The target is a CHY-type domain-containing protein.

Target sequence: MPKVYGATVDKETRCIHYHTPYDIIAIKFKCCEKYYPCFKCHNESEKHRPKRWHSDEFQVNAIMCGVCGHEMSIETYMMSEACPECDAHFNNRCKFHYHHYFEI

Starting binder sequence: GSEKYKGKSAEEKVEILYNAIKNNDERLFEIVLNSIEDEDELIDVIDALYEKAGEKEEAIQEKIFKLVMEIIRRRRQ

Co-folded model of the target and the binder:
Amino acid sequence: MPKVYGATVDKETRCIHYHTPYDIIAIKFKCCEKYYPCFKCHNESEKHRPKRWHSDEFQVNAIMCGVCGHEMSIETYMMSEACPECDAHFNNRCKFHYHHYFEI
Amino acid sequence: GSEKYKGKSAEEKVEILYNAIKNNDERLFEIVLNSIEDEDELIDVIDALYEKAGEKEEAIQEKIFKLVMEIIRRRRQ
């Protein structure tokens, strides 16, 4: 399982900002290629401006399930309600933050 | 159309966008959103729009999401 940076509070990549039972993903940031649980974790830890994934890059495996460590493409993640490997359910409200991670 | 909104502040654009959602004025929403060419401003405006609705107006947040996704998709075409 890749290292997850930021203010994590458990082994399933929940953080101090988002820690409902369904907050179980980490996002690889294009600018540093590190996994963070959320944009707030990234922006508090890094001095550089975040770079968003371009729409041509949505096939890149930049999403990790914090329950099982499965890595998936951005496209697969956006079309999924649960991890395709372990069936752990994602937080549906994460889509309201897509604009922080993806050029949508 | 969108030229008259480019000179407005981000806060003014958020107010117009929010009221457009409440009034079901999807054309006005599109015009104002498309006036935002700066990437950082676009991120800030969308974030503020979700915050203005808040979690207690989840149906409004869903409308924002659907409209933003549709408009941005059209831009790429």
């Amino acid at each position: 399982m890749p290292k997850v940076y930021g203010a994590t509070v458990d082994k399933e990549t929940r953080c101090i900002h988002y820690h409902t039972p369904y907050d179980i993903i980490a996002i690889k940031f294009k600018c540093c290629e590190k996994y963070y649980p959320c944009f707030k974790c990234h922006n508090e830890s890094e001095k550089h401006r975040p770079k968003r994934w371009h729409s041509d890059e949505f096939q890149v495996n930049a999403i990790m399930c914090g329950v099982c460590g499965h890595e998936m493409s951005i496209e697969t993640y956006m079309m999924s309600e649960a991890c395709p490997e372990c069936d752990a359910h994602f937080n549906n409200r994460c889509k309201f933050h897509y604009h922080h991670y993806f050029e949508i | 159309g969108s030229e008259k909104y480019k000179g407005k502040s981000a806060e003014e654009k958020v107010e117009i966008l929010y009221n457009a959602i409440k009034n079901n004025d999807e054309r006005l929403f599109e015009i104002v959103l498309n006036s935002i060419e700066d990437e950082d401003e676009l991120i800030d405006v969308i974030d503020a729009l979700y915050e203005k609705a808040g979690e207690k107006e989840e149906a409004i947040q869903e409308k924002i999401f659907k409209l933003v996704m549709e408009i941005i998709r059209r831009r790429r075409q």

All structures and binding outcomes below come from computational prediction, not from measurement.

The Q61L mutation, in helix 5 of the binder, is predicted to be neutral. Q61 hydrogen-bonds to target R93 and lies against target F96, whereas leucine keeps only the contact with the aromatic ring. Elsewhere, binder R76 gains a hydrogen bond to the backbone of target E103. The bond made by the glutamine thus appears dispensable or easily offset. The starting design remains the parent, the design on which the next mutant is built and against which it is compared.

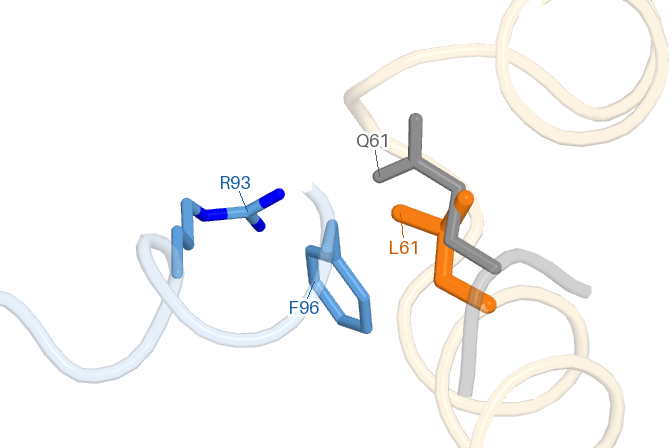
Q61L is shown with the old side chain in gray, the new one in orange, and target residues R93 and F96 in blue. The close-ups each come from a single predicted structure, whose polar contacts are dashed; the description keeps to bonds found in a majority of the models.

F65W, also in helix 5, is predicted to be deleterious. The parent's phenylalanine sits against target K95, F96 and Y98, but the tryptophan mutant cannot be placed reliably on the target. The larger indole may not fit among these side chains, although there are no dependable new contacts to confirm this. F65 is retained.

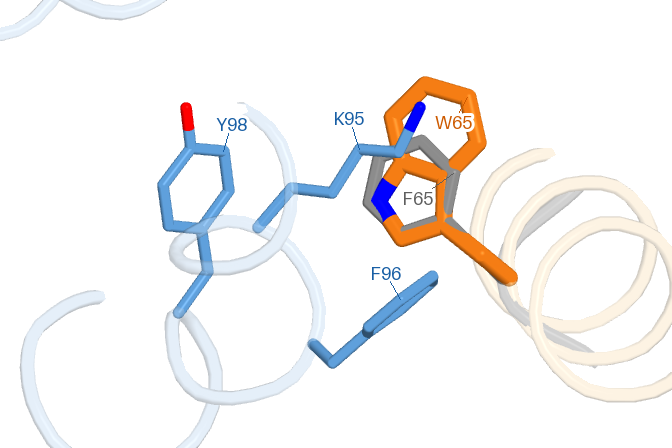
F65W is shown with target residues K95, F96 and Y98.

The triple mutant I46V/Y50F/F65V is predicted to be strongly deleterious. In helix 4 of the parent, I46 contacts target H99 and Y50 spans target F96 and H99, next to the patch covered by binder F65. The mutations remove a methylene group, a hydroxyl and an aromatic ring, and the binding mode becomes uncertain. Loss of packing is a plausible cause, but no single mutation can be blamed, and none is kept.

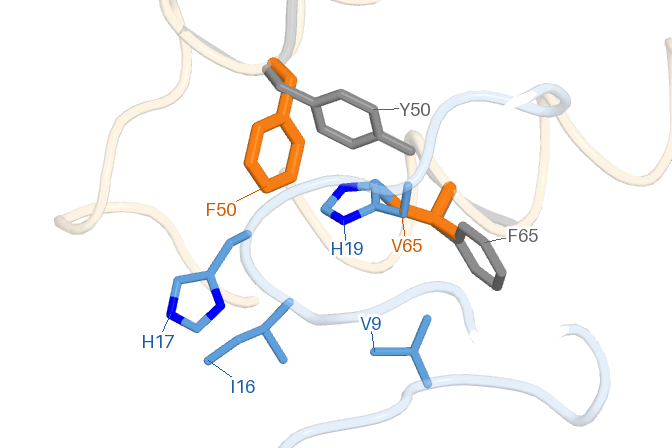
Y50F and F65V are shown with the parent binder overlaid on the mutant pose, alongside target V9, I16, H17 and H19.

Combining E55D, Q61M and E62M is predicted to be neutral. Binder E55, in helix 4, only grazes target R93, while D55 forms a salt bridge with it. M61 gives up the hydrogen bond to that arginine but stays on target F96. M62 also keeps its contact with the ring and trades a salt bridge to target K95 for packing against the same lysine. These gains and losses may cancel, and the parent is unchanged.

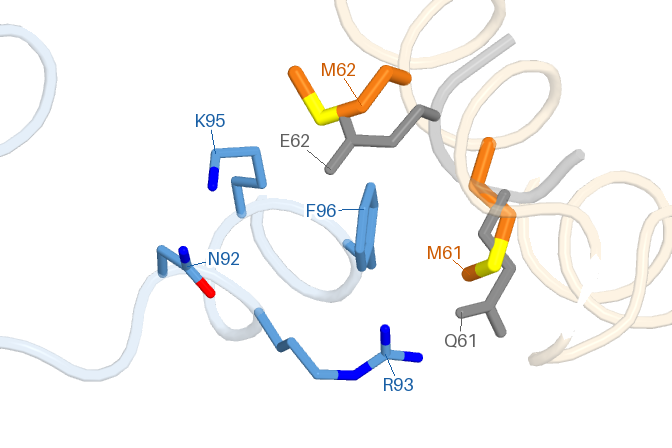
E62M and Q61M are shown with target N92, R93, K95 and F96.

I46L is predicted to be strongly beneficial. Both isomers rest against target H99 from helix 4, so the contacts alone do not explain the size of the effect. Leucine branches one carbon farther from the backbone and is generally more favorable in a helix, which could improve the fit to the imidazole ring or steady this part of the binder. The I46L mutant becomes the parent.

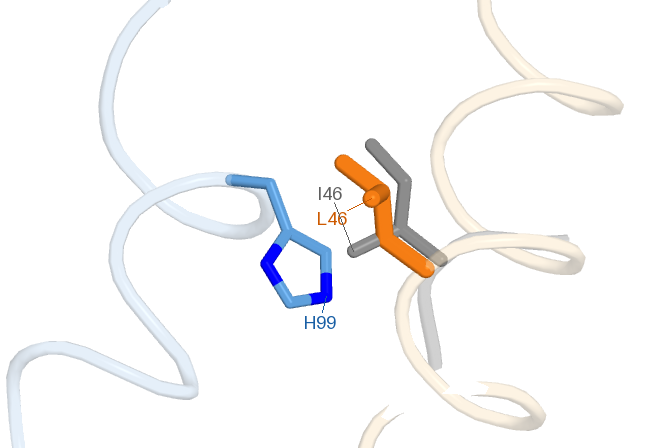
I46L is shown beside target H99.

On this background, the charge reversal R76E is predicted to be strongly deleterious. R76, in helix 5, makes only glancing contact with target S55 and F58, yet the glutamate mutant has no well-defined placement. Such light contacts do not account for the loss. One possibility is that a negative charge is poorly tolerated near the end of the target chain, which includes the acidic E103. R76 is retained.

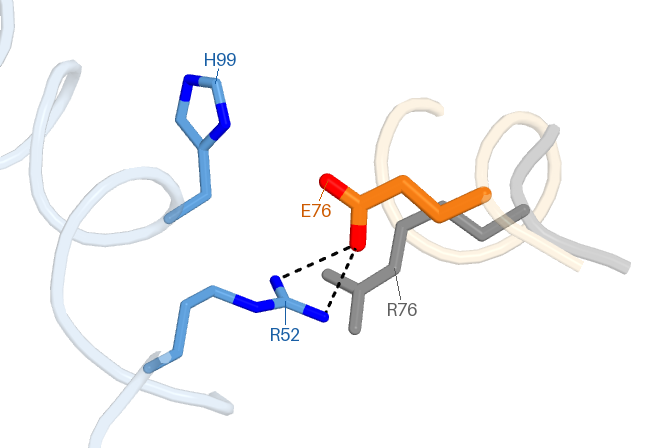
R76E is shown with the parent binder superimposed on the mutant pose, together with target R52 and H99.

The helix 5 mutation I72K is predicted to be beneficial. Lysine lies against target I104, as isoleucine does, and forms no new salt bridge or hydrogen bond that would explain the gain. Its methylene groups may supply the nonpolar contact while its amine adds a favorable positive charge near the target's C-terminal end. I72K joins I46L in the parent.

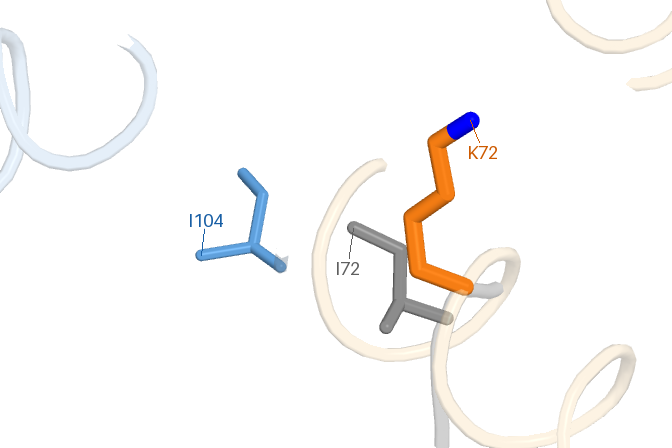
I72K is shown beside target I104.

E62K is predicted to be strongly deleterious. From helix 5, E62 forms a salt bridge with target K95 and leans on target F96. The mutant lysine loses the bridge and scarcely reaches the ring. Because methionine is tolerated here in the E55D/Q61M/E62M mutant, loss of the bridge is probably not the whole cause. Reduced packing and a positive charge near the target lysine are likely to contribute. The parent keeps E62.

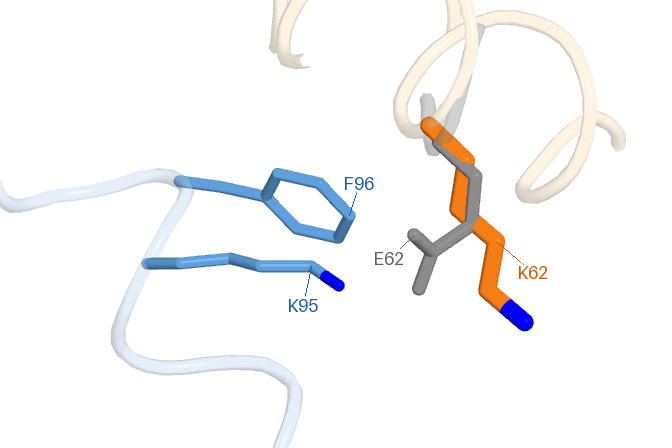
E62K is shown with target K95 and F96.

Introduced alone, Q61M is predicted to be neutral. Methionine preserves the contact with target F96 and loses the hydrogen bond to target R93, just as leucine does. The agreement between the two mutants suggests that a nonpolar side chain serves about as well as the amide at this position. The parent stays as it is.

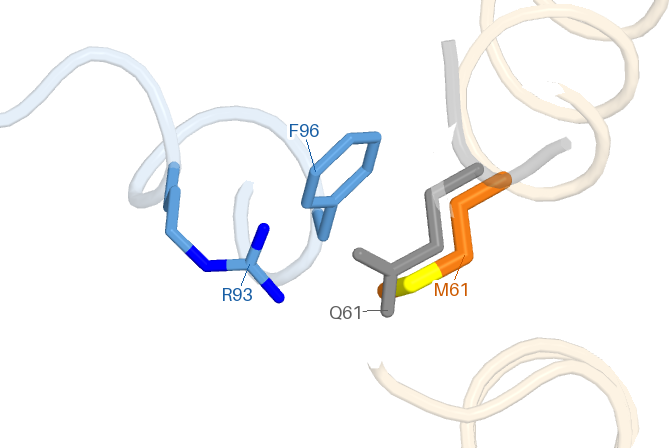
Q61M is shown with target R93 and F96.

For D47N, in helix 4, the predicted effect is strongly deleterious. D47 hydrogen-bonds to target H99 and H100 and also packs against the latter, whereas the mutant yields no trustworthy model of the complex. Asparagine has nearly the same shape, but it lacks the charge and replaces an acceptor oxygen with a donor group. The histidine pair therefore appears to favor a carboxylate, and D47 is kept.

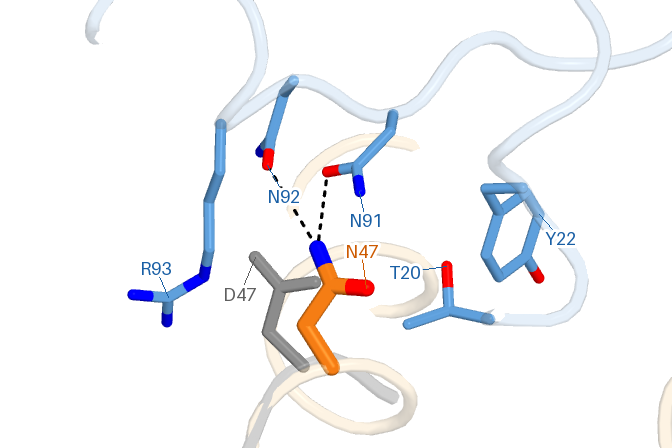
D47N is shown with the parent binder overlaid on the mutant pose, alongside target T20, Y22, N91, N92 and R93.

I43L is predicted to be strongly deleterious as well. In the parent, I43 projects from helix 4 against target R52, H99 and H100. With leucine, the position of the binder is too uncertain for contacts to be assigned. The same exchange is favorable at binder position 46, which suggests that local shape matters more here than hydrophobicity or helix preference. The mutation is not carried forward.

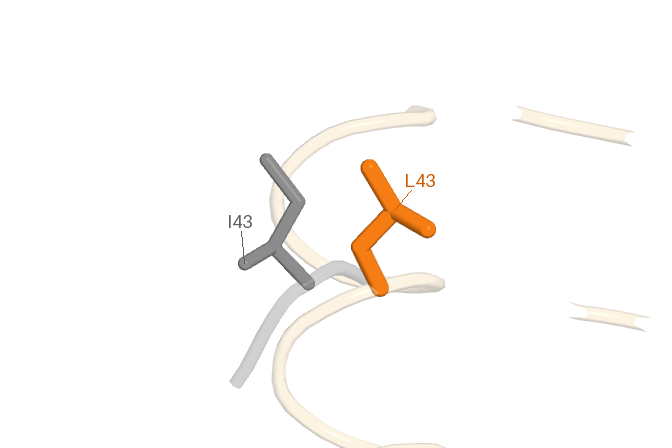
I43L is shown with the parent binder superimposed on the mutant pose and no target residue near enough to draw.

Together, E39R, E62D and R76Y are predicted to be deleterious. E39, in helix 4, forms a salt bridge with target R52 despite lying near target E103, and R39 replaces that bridge with a pairing of positive charges. D62 holds the bridge to target K95 but no longer packs against target F96. Y76 stays on target S55 but lacks the hydrogen bond that R76 makes, in this parent, to the backbone of target I104. Binder I43 also loses contact with target H100. Any of these changes could contribute, and none of the mutations is kept.

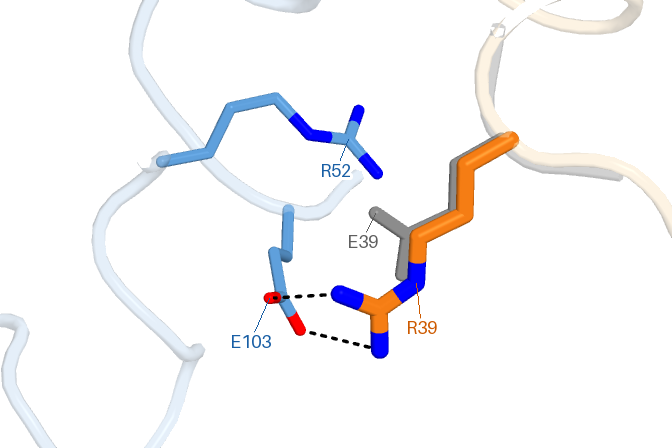
E39R is shown with target R52 and E103.

The prediction for D40L is neutral. D40, in helix 4, forms a salt bridge with target R49, and leucine instead lies against that arginine. The new packing may compensate for the lost ion pair, or the pair may add little to begin with, as is common for salt bridges open to water. D40 stays in the parent.

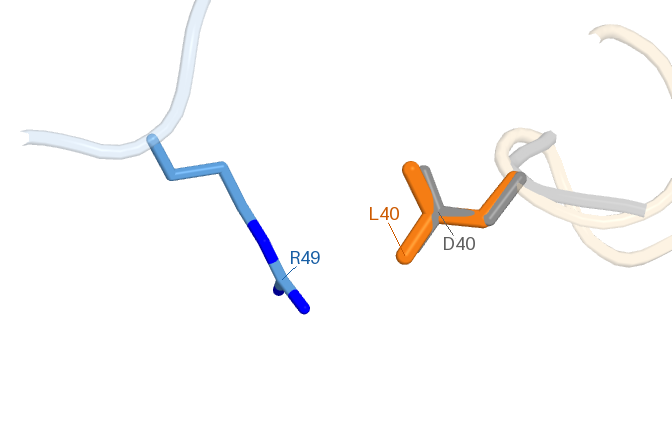
D40L is shown beside target R49.

L17M, in helix 2, is predicted to be beneficial. Neither side chain makes a persistent contact with the target, so the interface offers no direct explanation. The more flexible methionine may adjust packing within the binder and thereby the presentation of helices 4 and 5. The parent now carries L17M, I46L and I72K.

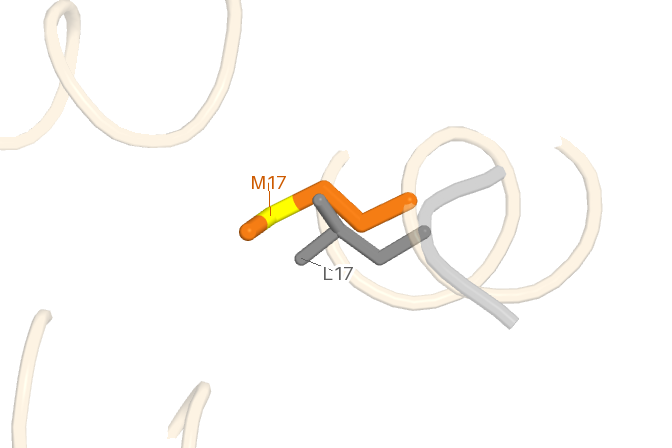
L17M is shown with no target residue close enough to appear.

The I43S mutant is predicted to be neutral. In place of isoleucine's packing against target R52, H99 and H100, serine hydrogen-bonds to target R52 and to both the side chain and backbone of target H99, against which it still rests. Binder D40 gains a salt bridge with target R52, while binder Y50 and E62 lose their packing on target H99 and F96, respectively. Polar contacts seem to make up for the lost nonpolar ones, so this site need not be hydrophobic. The parent keeps I43.

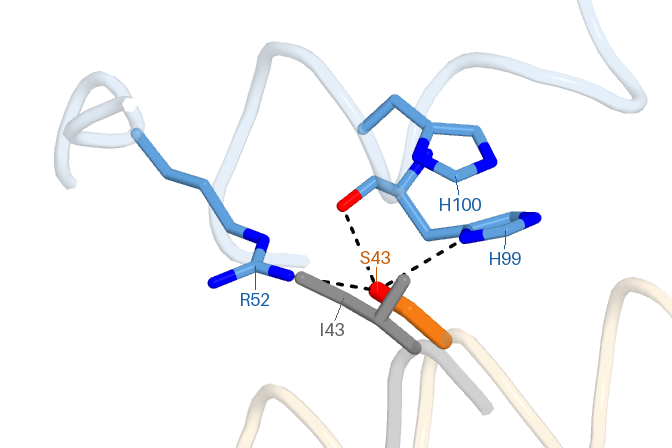
I43S is shown with target R52, H99 and H100.

The combination I43F/L46I/Q61M is predicted to be deleterious. F43 contacts target H99 and H100 but not target R52, I46 touches target H99 and I104, and M61 stays on target F96. The salt bridge to target R52 passes from binder E39 to D40, and the packing of binder D47 shifts from target H100 to H99. Since Q61M alone is neutral in an earlier parent, the likelier causes are the reversal of I46L and the bulk at position 43, which this mutant does not separate. The parent is unchanged.

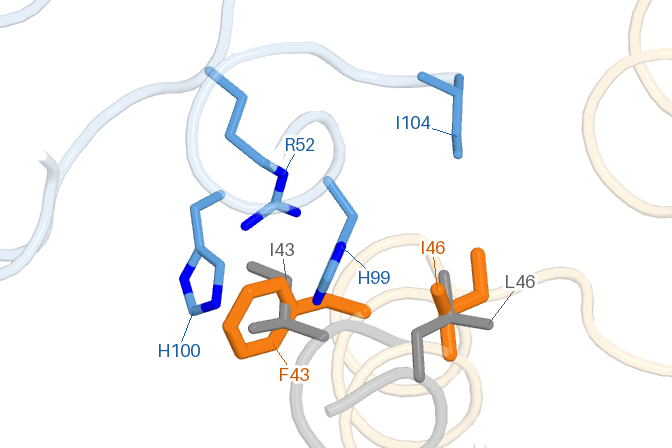
I43F and L46I are shown with target R52, H99, H100 and I104.

I43W is predicted to be strongly deleterious. Tryptophan keeps isoleucine's contacts with target R52 and H99 but loses the one with target H100, and binder D47 gains packing against target H99. The indole probably fits poorly beside the histidine pair. Taken with the other mutants at position 43, this suggests a site that accepts isoleucine or a small hydrogen-bonding residue, but not added bulk farther from the backbone. I43 is retained.

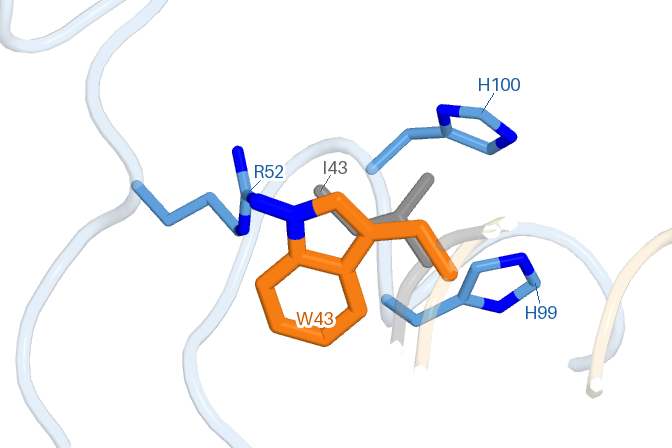
I43W is shown with target R52, H99 and H100.

The triple mutant I21A/L42Y/Q61M is predicted to be beneficial. L42, in helix 4, has no stable contact with the target, whereas Y42 packs against target I104 and hydrogen-bonds to its backbone. Position 21, in helix 2, makes no lasting target contact with either side chain, and M61 maintains the contact with target F96. Binder E62 loses its packing on that ring, and binder R76 loses its hydrogen bond to the target I104 backbone. The reach and hydroxyl group of tyrosine offer a plausible explanation, but its effect is not isolated from those of the other mutations. All three are carried forward.

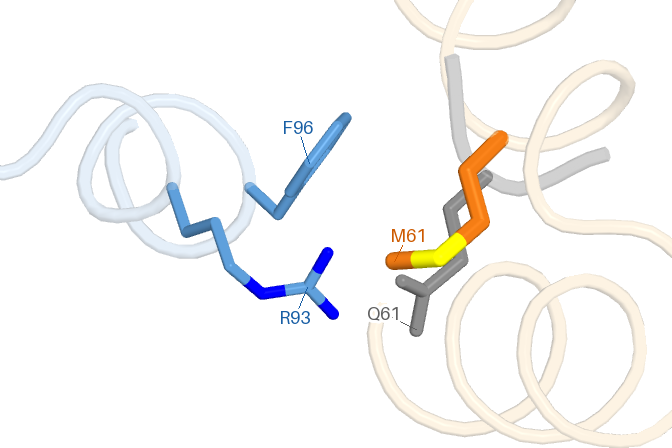
The Q61M mutation of this mutant is shown with target R93 and F96.

The best design of the series carries L17M, I21A, L42Y, I46L, Q61M and I72K. Its predicted binding is far better than that of the starting design, and its interface is modelled with confidence.

Final binder sequence: GSEKYKGKSAEEKVEIMYNAAKNNDERLFEIVLNSIEDEDEYIDVLDALYEKAGEKEEAIMEKIFKLVMEIKRRRRQ

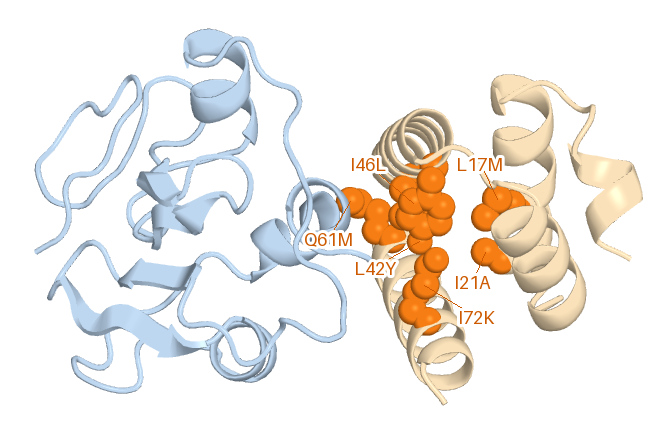
The whole final complex is shown with the target in pale blue, the binder in pale orange, and side chains that differ from the start as orange spheres.

The predictions favor a binder whose helices 4 and 5 cover the target's helical surface from R93 to H100. At target H99 and H100, they favor leucine at binder position 46, the aspartate carboxylate at 47 and isoleucine at 43, where serine is also tolerated. Around target F96, the favored design keeps the aromatic binder residues Y50 and F65, while position 61 accepts glutamine, leucine or methionine. Acidic binder residues E39, D40, E58 and E62 pair with target R52, R49, R93 and K95, respectively, although the bridge from position 40 is replaceable.

Target I104 is covered by binder Y42, V68, M69 and K72, with binder R76 nearby on target S55. Lysine is preferred to isoleucine at position 72, while tyrosine at 42 is supported only as part of a combination. Away from the interface, methionine is favored at binder position 17.

The predictions disfavor charge reversal at binder positions 62 and 76, and possibly at 39, as well as an amide at 47, leucine or tryptophan at 43, and tryptophan at 65. They also disfavor trimming the side chains at 46, 50 and 65 together.